User: My target is a bacterial transcriptional regulator of the ArsR family. Where does my nanobody sit on it?

Target: MKTISEQFKALGDETRLRIMALLLDGTEYCVCDLMAALDMPQSTVSRHLAYLKHSGWLRDRRQNRWIYYQLRADQASALQRDILVALAATLPEIDTARRDRKQMDSHLAHKAADACDSSA

Starting nanobody: EVQLVESGGGVVQPGGSLRLSCAASGSDFKIYIAYWYRQAAGIERELIATIIGNDITKYVDSVKGRFTISRDNSENTMYLQMNSLRAEDTGLYYCAANVYGRGRFLTYWGQGTLVTVSS

A model of the two together, with the target as the first chain:
């Protein structure tokens, strides 16, 4: 019961839902991409990402000096998968999420090749 | 405008395998969720597999362990790998997707591809 409670508490925040909406496309983003899309400082974005990671919604990986985040699909419970399907069907249509997506697309279109360790 | 086109259907014996493809075409779009449905004669269309992004999957119990939905990160193509096929898997298979593009969030459907499992 405590684990489920912590998973729901992690989603009970507007900023964290905005982060989830961006990651629901299955793309991996670095902190700087999320900062640009949300128009928020690094300290705020990093704190929310850490919360989502520790509650079991995200996983990260480090490449060079940057941390990349994505949905934690490989270890998602059946309940988490059902919630993610519902969020993916709902969040992208919300005005705030559409604005964040536009800002992400604009950021990525103008991003320098090495801005967030974009070497692939 | 986005178009979805299925391919890979055909006739196969019980126990056999098929791989269905669903190619999405258009400009300036992103797929959030992709689906596979099937429809047997005289039965309502049934959702059998869902994928969010590239790796969050969900299956109906009747196909779990036998079918795998996937998609190509660099292409807008979704797949359904069907193994250990049974006669009851016979039907018309559709892909569908929830897509964001040009400020709109819409659902698109393919035309279907026929799978026949018979000896």

Reply: It covers a mostly helical surface, where a hydrophobic patch is bordered by charged residues. All structures and binding outcomes here are computed, not measured. Numbering runs sequentially along each chain, without an antibody scheme. Each variant changes the nanobody, and is built on and compared with the running best.

User: Lys30 in CDR1 forms a salt bridge with target Asp25, close to the like-charged target Arg101. Does Lys30Gln disrupt association?

Reply: Yes, association is predicted to suffer. No reliable pose emerges, but losing the charge that pairs with Asp25 is a plausible cause.

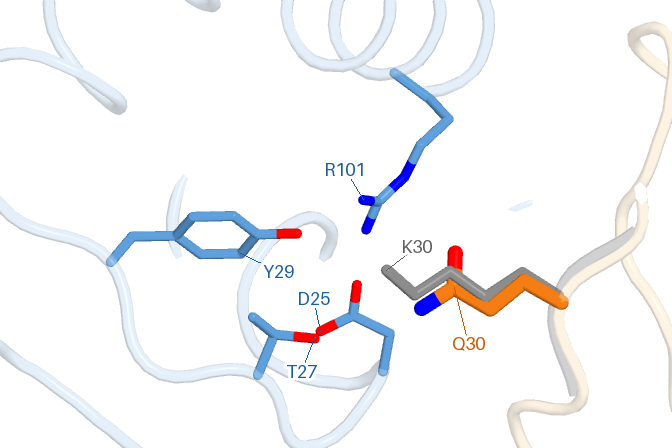
Lys30Gln laid onto the earlier pose, with the old side chain gray, the new one orange, and target residues including Asp25 and Arg101 blue. Each close-up shows one of several predicted models, with close polar atoms joined by dashes; the text follows the consensus of the predictions, so the two can differ.

User: Ile52 in CDR2 rests against target Leu84, Val85 and Ala88. So if I introduce Ile52Tyr, does binding go down?

Reply: Yes, predicted binding drops. The nanobody cannot be placed with confidence, perhaps because tyrosine is too bulky for this hydrophobic spot.

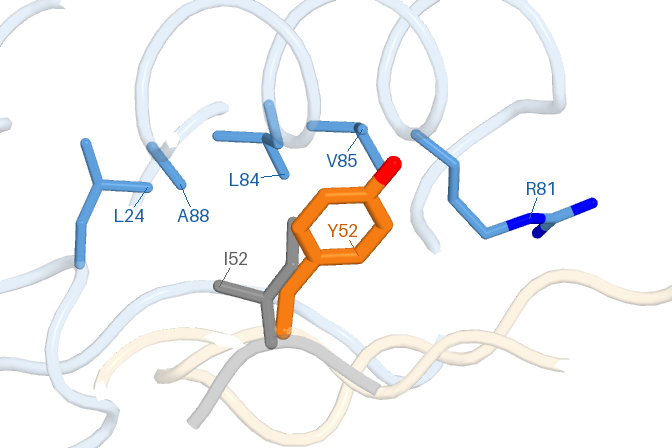
Ile52Tyr laid onto the earlier pose, beside target Leu84, Val85 and Ala88.

User: Gly53 in CDR2 grazes target Leu24, Asp25 and Gly26. What happens to binding in the Gly53Lys variant?

Reply: It likely stays put. Lysine meets target Gly26 and hydrogen-bonds to target Gln70, which may only offset the cost of ordering a flexible chain. The start remains the running best.

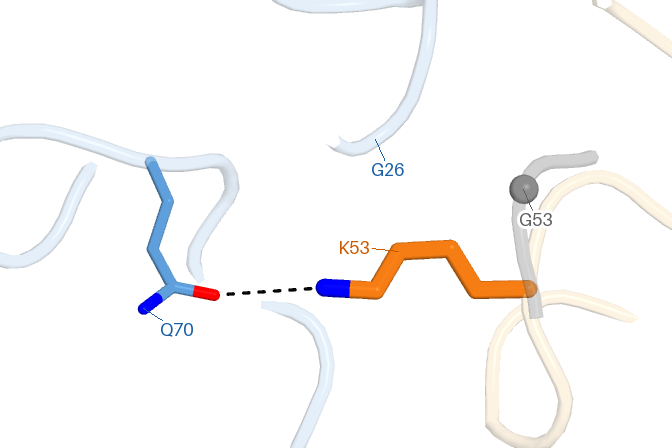
Gly53Lys near target Gly26 and Gln70, with the old binder laid onto the new pose.

User: Back to Lys30 and its salt bridge with target Asp25. Does Lys30Arg disrupt association?

Reply: No, predicted association is strongly promoted. Arginine bridges both Asp25 and Asp105 on the target and lies against target Arg101 despite their like charges. The binder's Phe105 also gains contact with target Ala89. The broad guanidinium group probably helps by spanning both acids. This becomes the running best.

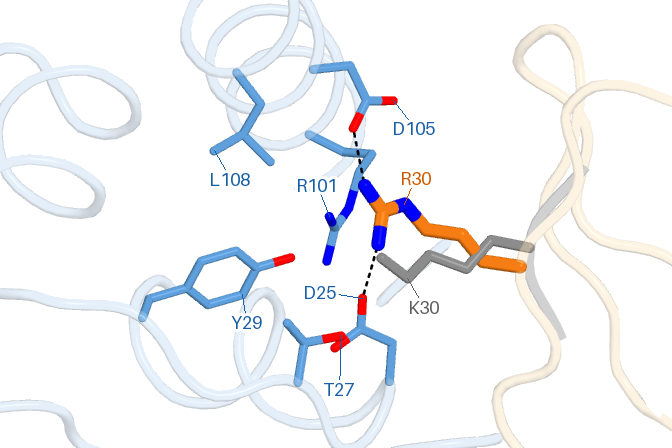
Lys30Arg with target Asp25, Arg101 and Asp105.

User: Asn98 in CDR3 only brushes target Ala89. If I introduce Asn98Trp, does binding go down?

Reply: Yes, it is predicted to drop sharply. Tryptophan contacts target Leu24, Leu84, Val85 and Ala88 and hydrogen-bonds to the Leu24 backbone, but the nanobody docks differently. The ring may reach this patch at the expense of the earlier arrangement.

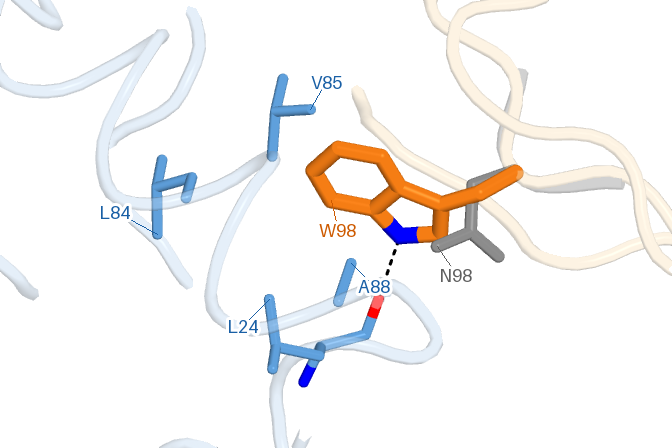
Asn98Trp among target Leu24, Leu84, Val85 and Ala88, with the old binder laid onto the new pose.

User: Ile33 in CDR1 covers target Ala88 and Ala89. What happens to binding with Ile33Thr?

Reply: It likely stays about level. Threonine only skims Ala88, suggesting that close packing here is dispensable. The running best keeps isoleucine.

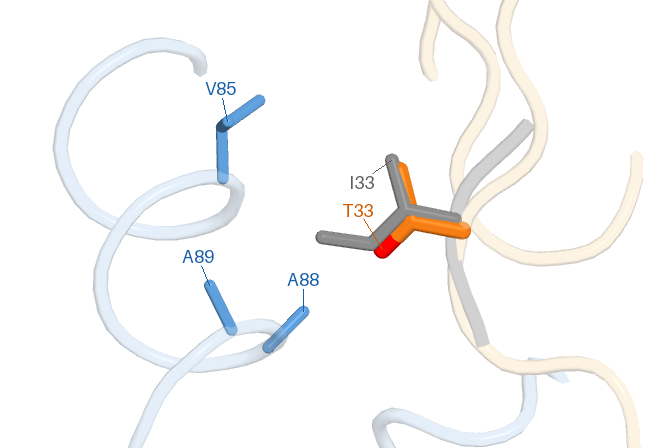
Ile33Thr facing target Val85, Ala88 and Ala89.

User: Tyr32 in CDR1 lies against target Leu24, Asp25 and Pro92 and hydrogen-bonds to target Arg101. Does Tyr32Leu disrupt association?

Reply: Yes, severely in the prediction, which yields no dependable pose. Leucine is hydrophobic but probably cannot replace the flat ring and its hydroxyl.

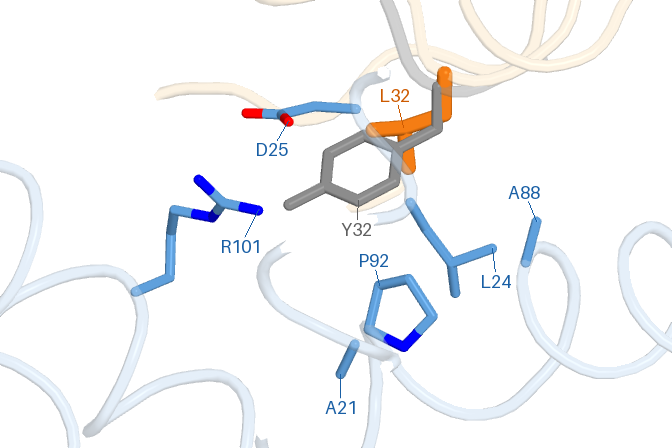
Tyr32Leu with target Leu24, Asp25, Pro92 and Arg101.

User: Thr57 in CDR2 makes a backbone hydrogen bond to target Arg81. So if I introduce Thr57Asp, does binding go down?

Reply: No, predicted binding goes up. Aspartate keeps that bond and adds a salt bridge to the same arginine, the likely source of the gain. Thr57Asp joins Lys30Arg in the running best.

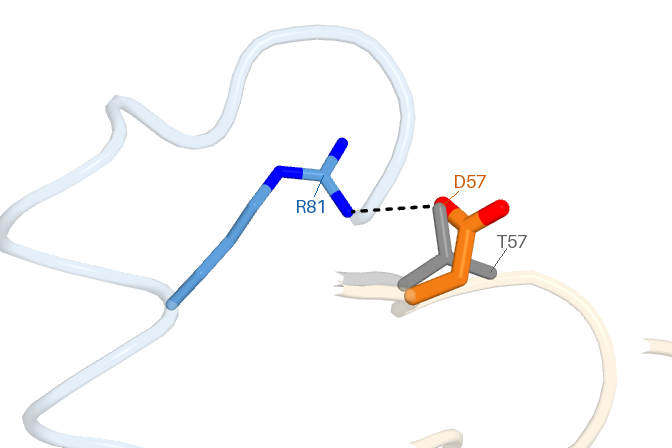
Thr57Asp beside target Arg81.

User: Asp55 in CDR2 pairs with target Arg59 and touches target Ala73. What happens to binding in the Asp55Trp variant?

Reply: It likely falls steeply. Tryptophan contacts target Gly26, Gln70 and Ala73, and binder Arg30 settles against target Asp25, but this packing apparently cannot repay the lost salt bridge.

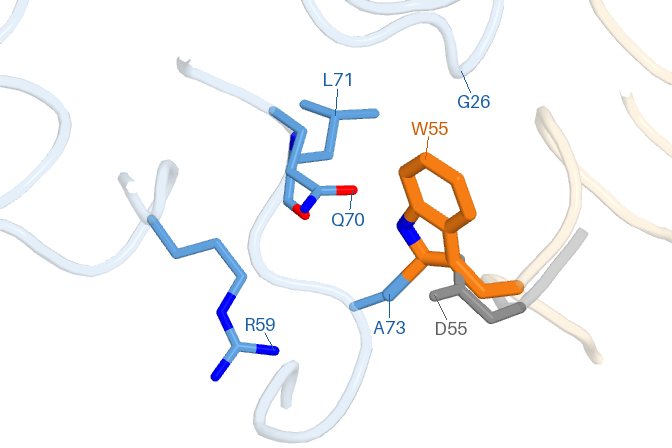
Asp55Trp with target Gly26, Arg59, Gln70 and Ala73.

User: Ile56 in CDR2 nestles among target Leu71, Ala73 and Leu84. Does Ile56Val disrupt association?

Reply: Yes, modelled association weakens. Valine keeps Ala73 and Leu84 and picks up target Arg81, but loses Leu71. Isoleucine's extra carbon seems to supply useful reach.

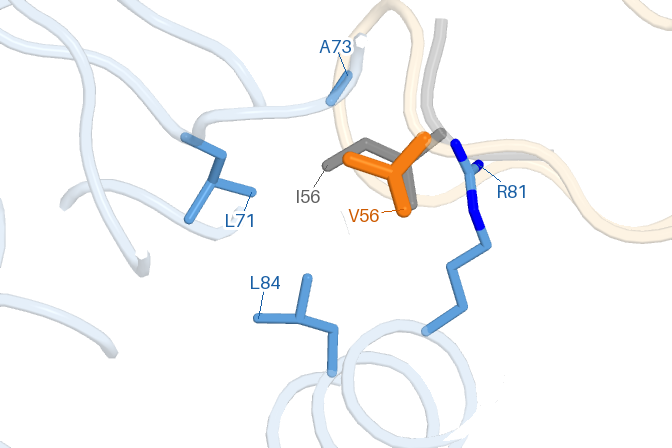
Ile56Val among target Leu71, Ala73, Arg81 and Leu84.

User: Phe105 in CDR3 spans target Ala89, Pro92 and Glu93. If I introduce Phe105Val, does binding go down?

Reply: Yes, a large drop is predicted. Valine retains Pro92 and Glu93, adding a backbone hydrogen bond to the latter, but loses Ala89. Although binder Arg30 gains packing with target Asp25, binder Thr50 and Ile52 lose target Val85 and Ala88, respectively. The ring may help seat the wider interface.

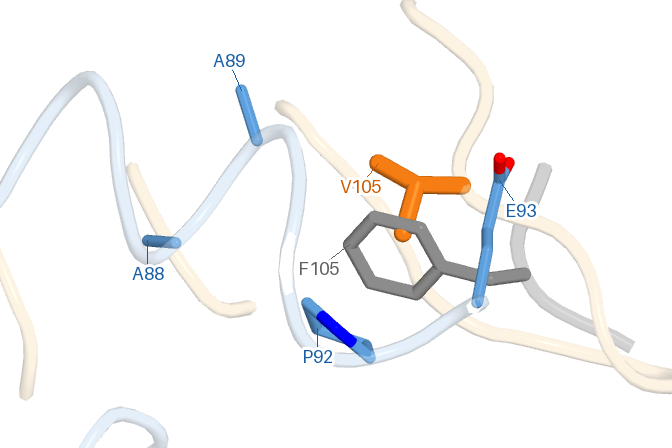
Phe105Val with target Ala89, Pro92 and Glu93.

User: Returning to Tyr32, with its ring on target Leu24, Asp25 and Pro92 and its bond to target Arg101, what happens with Tyr32Ala?

Reply: Binding likely goes far down, and the pose is uncertain. As with leucine, losing both ring and hydroxyl is the probable cause, though their contributions cannot be separated.

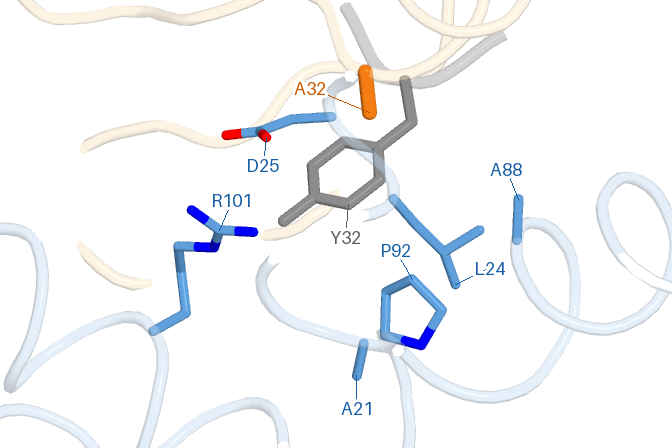
Tyr32Ala with target Leu24, Asp25, Pro92 and Arg101.

User: Gly53 now lightly touches target Asp25 and Gly26. Does Gly53His disrupt association?

Reply: Yes, predicted association is badly disrupted. Histidine presses on Gly26 and hydrogen-bonds to its backbone, while binder Arg30 gains packing with target Asp25. However, binder Asp55 loses target Ala73, and binder Ile56 loses target Leu71. Since lysine is tolerated, the rigid ring may be what displaces CDR2.

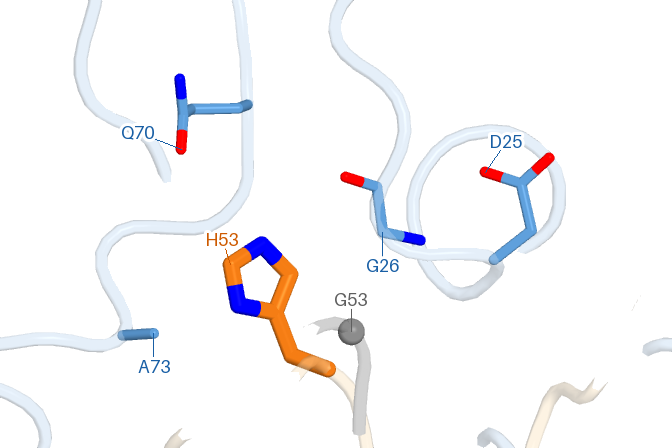
Gly53His near target Asp25, Gly26 and Ala73.

User: Ile33 still sits on target Ala88 and Ala89. So if I introduce Ile33Gln, does binding go down?

Reply: Yes, computed binding drops greatly. Glutamine only skims target Val85, Ala88 and Ala89, and binder Thr50 loses Val85. Threonine also makes little contact yet is tolerated, so glutamine's longer shape may be the problem.

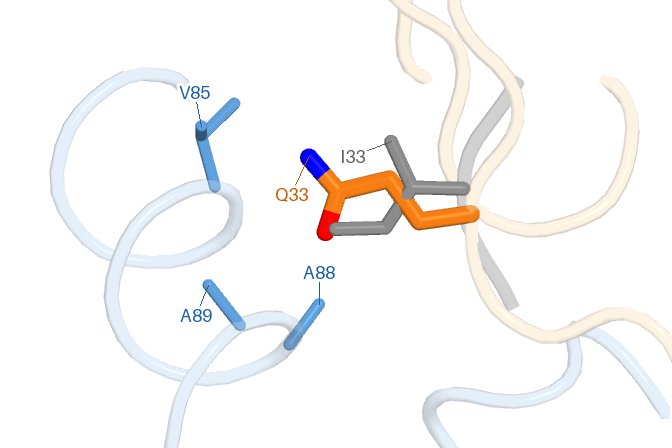
Ile33Gln facing target Val85, Ala88 and Ala89.

User: Tyr100 in CDR3 leans on target Arg101. What happens to binding in the Tyr100Trp variant?

Reply: It likely goes up. Tryptophan lies along target Arg98, Arg101 and Lys102 and hydrogen-bonds to target Asp105. The indole may fit these long, basic side chains better than tyrosine does. The change is carried into the running best.

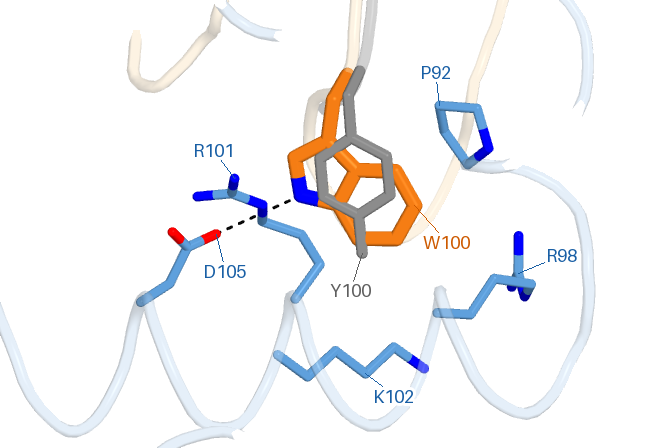
Tyr100Trp with target Arg98, Arg101, Lys102 and Asp105.

User: Ile52 contacts target Leu84, Val85 and Ala88. Does Ile52Val disrupt association?

Reply: No, predicted association is essentially unaffected. Valine loses Leu84, but binder Asn54 gains a hydrogen bond to the target's Gly26 backbone and binder Ile56 meets target Arg81, possibly compensating. Isoleucine stays.

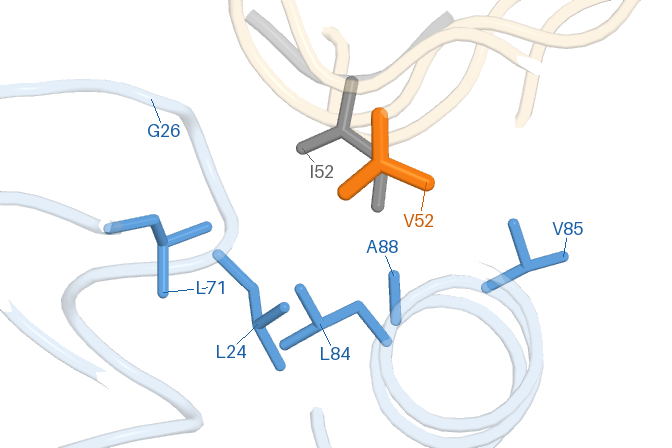
Ile52Val near target Gly26, Leu84, Val85 and Ala88.

User: Leu106 in CDR3 has no consistent target contact. If I introduce Leu106Asp, does binding go down?

Reply: No, it is expected to hold steady. Aspartate makes no lasting contact either, which probably explains why. Leucine is retained.

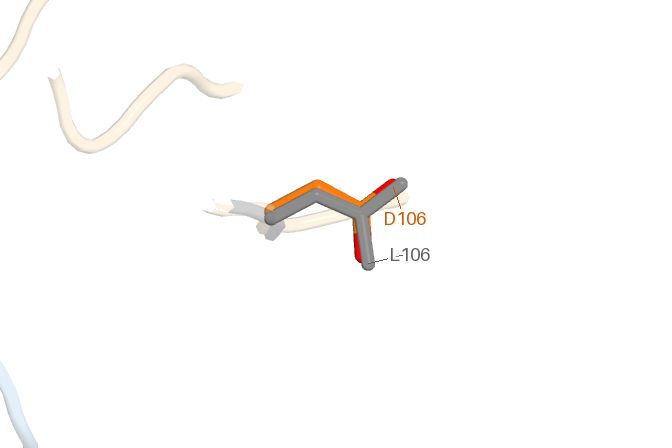
Leu106Asp, with no target residue close enough to draw.

User: Trp100 lies along target Arg98, Arg101 and Lys102 and bonds to target Asp105. What happens with Trp100Gln?

Reply: Binding likely stays put. Glutamine instead hydrogen-bonds to the backbone of target Pro92, and binder Ile52 loses target Ala88. These contacts do not explain the tie, but a ring appears not to be essential. Tryptophan remains.

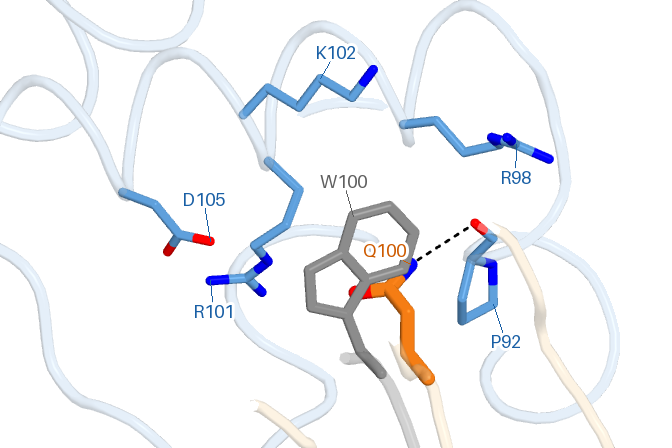
Trp100Gln with target Pro92, Arg98, Arg101, Lys102 and Asp105.

User: Arg30 bridges target Asp25 and Asp105 and rests against target Arg101. Does Arg30Lys disrupt association?

Reply: Yes, association is predicted to weaken. Lysine touches Asp25 and hydrogen-bonds to target Thr27 but forms neither salt bridge, and binder Phe105 loses target Ala89. Positive charge alone seems unable to match arginine's reach and shape.

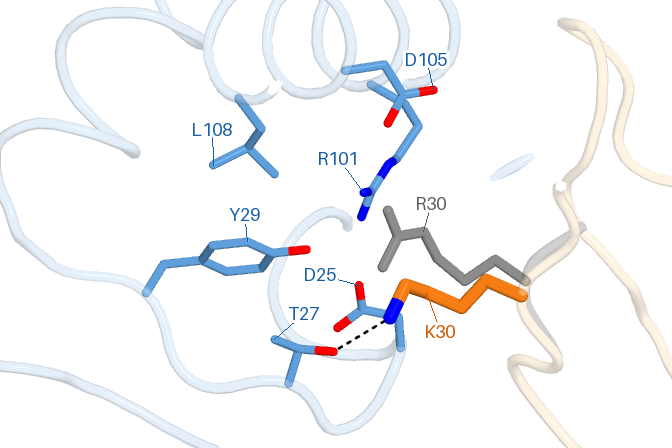
Arg30Lys with target Asp25, Thr27, Arg101 and Asp105.

User: Which design ranks best overall?

Reply: Lys30Arg + Thr57Asp + Tyr100Trp, which has a confidently modelled interface and is predicted to bind far better than the start.

Its sequence: EVQLVESGGGVVQPGGSLRLSCAASGSDFRIYIAYWYRQAAGIERELIATIIGNDIDKYVDSVKGRFTISRDNSENTMYLQMNSLRAEDTGLYYCAANVWGRGRFLTYWGQGTLVTVSS

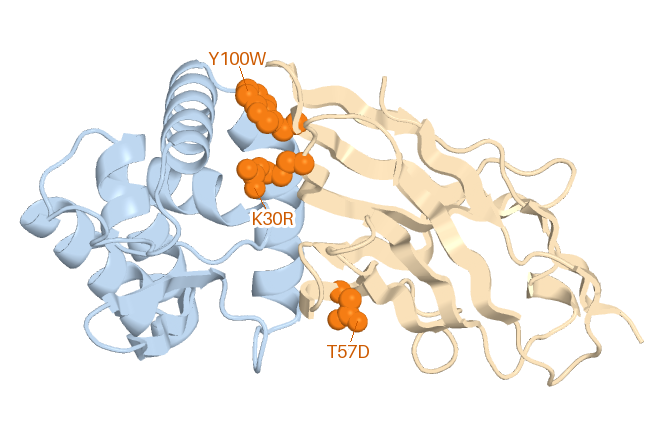
The whole final complex, with the target pale blue, the binder pale orange, and side chains that differ from the start as orange spheres.

User: What does this target want from a binder?

Reply: The predictions favor a closely fitted hydrophobic center ringed by matched charges. On the binder, that means Arg30 for target Asp25 and Asp105, Asp55 for target Arg59, and Asp57 for target Arg81. Binder Lys58 also pairs with target Asp82, though no variant tests it.

They also favor the binder's aromatic Tyr32 and Phe105 around target Pro92, isoleucine at 56, and compact branched residues at 52 (isoleucine or valine) and 33 (isoleucine or threonine). Binder position 100 accepts tryptophan or glutamine.

They argue against shrinking binder residues 32, 56 or 105, removing the charge at 30 or 55, placing glutamine at 33, or putting bulky rings at 52, 53 or 98, where any new contacts may come at the cost of the existing fit.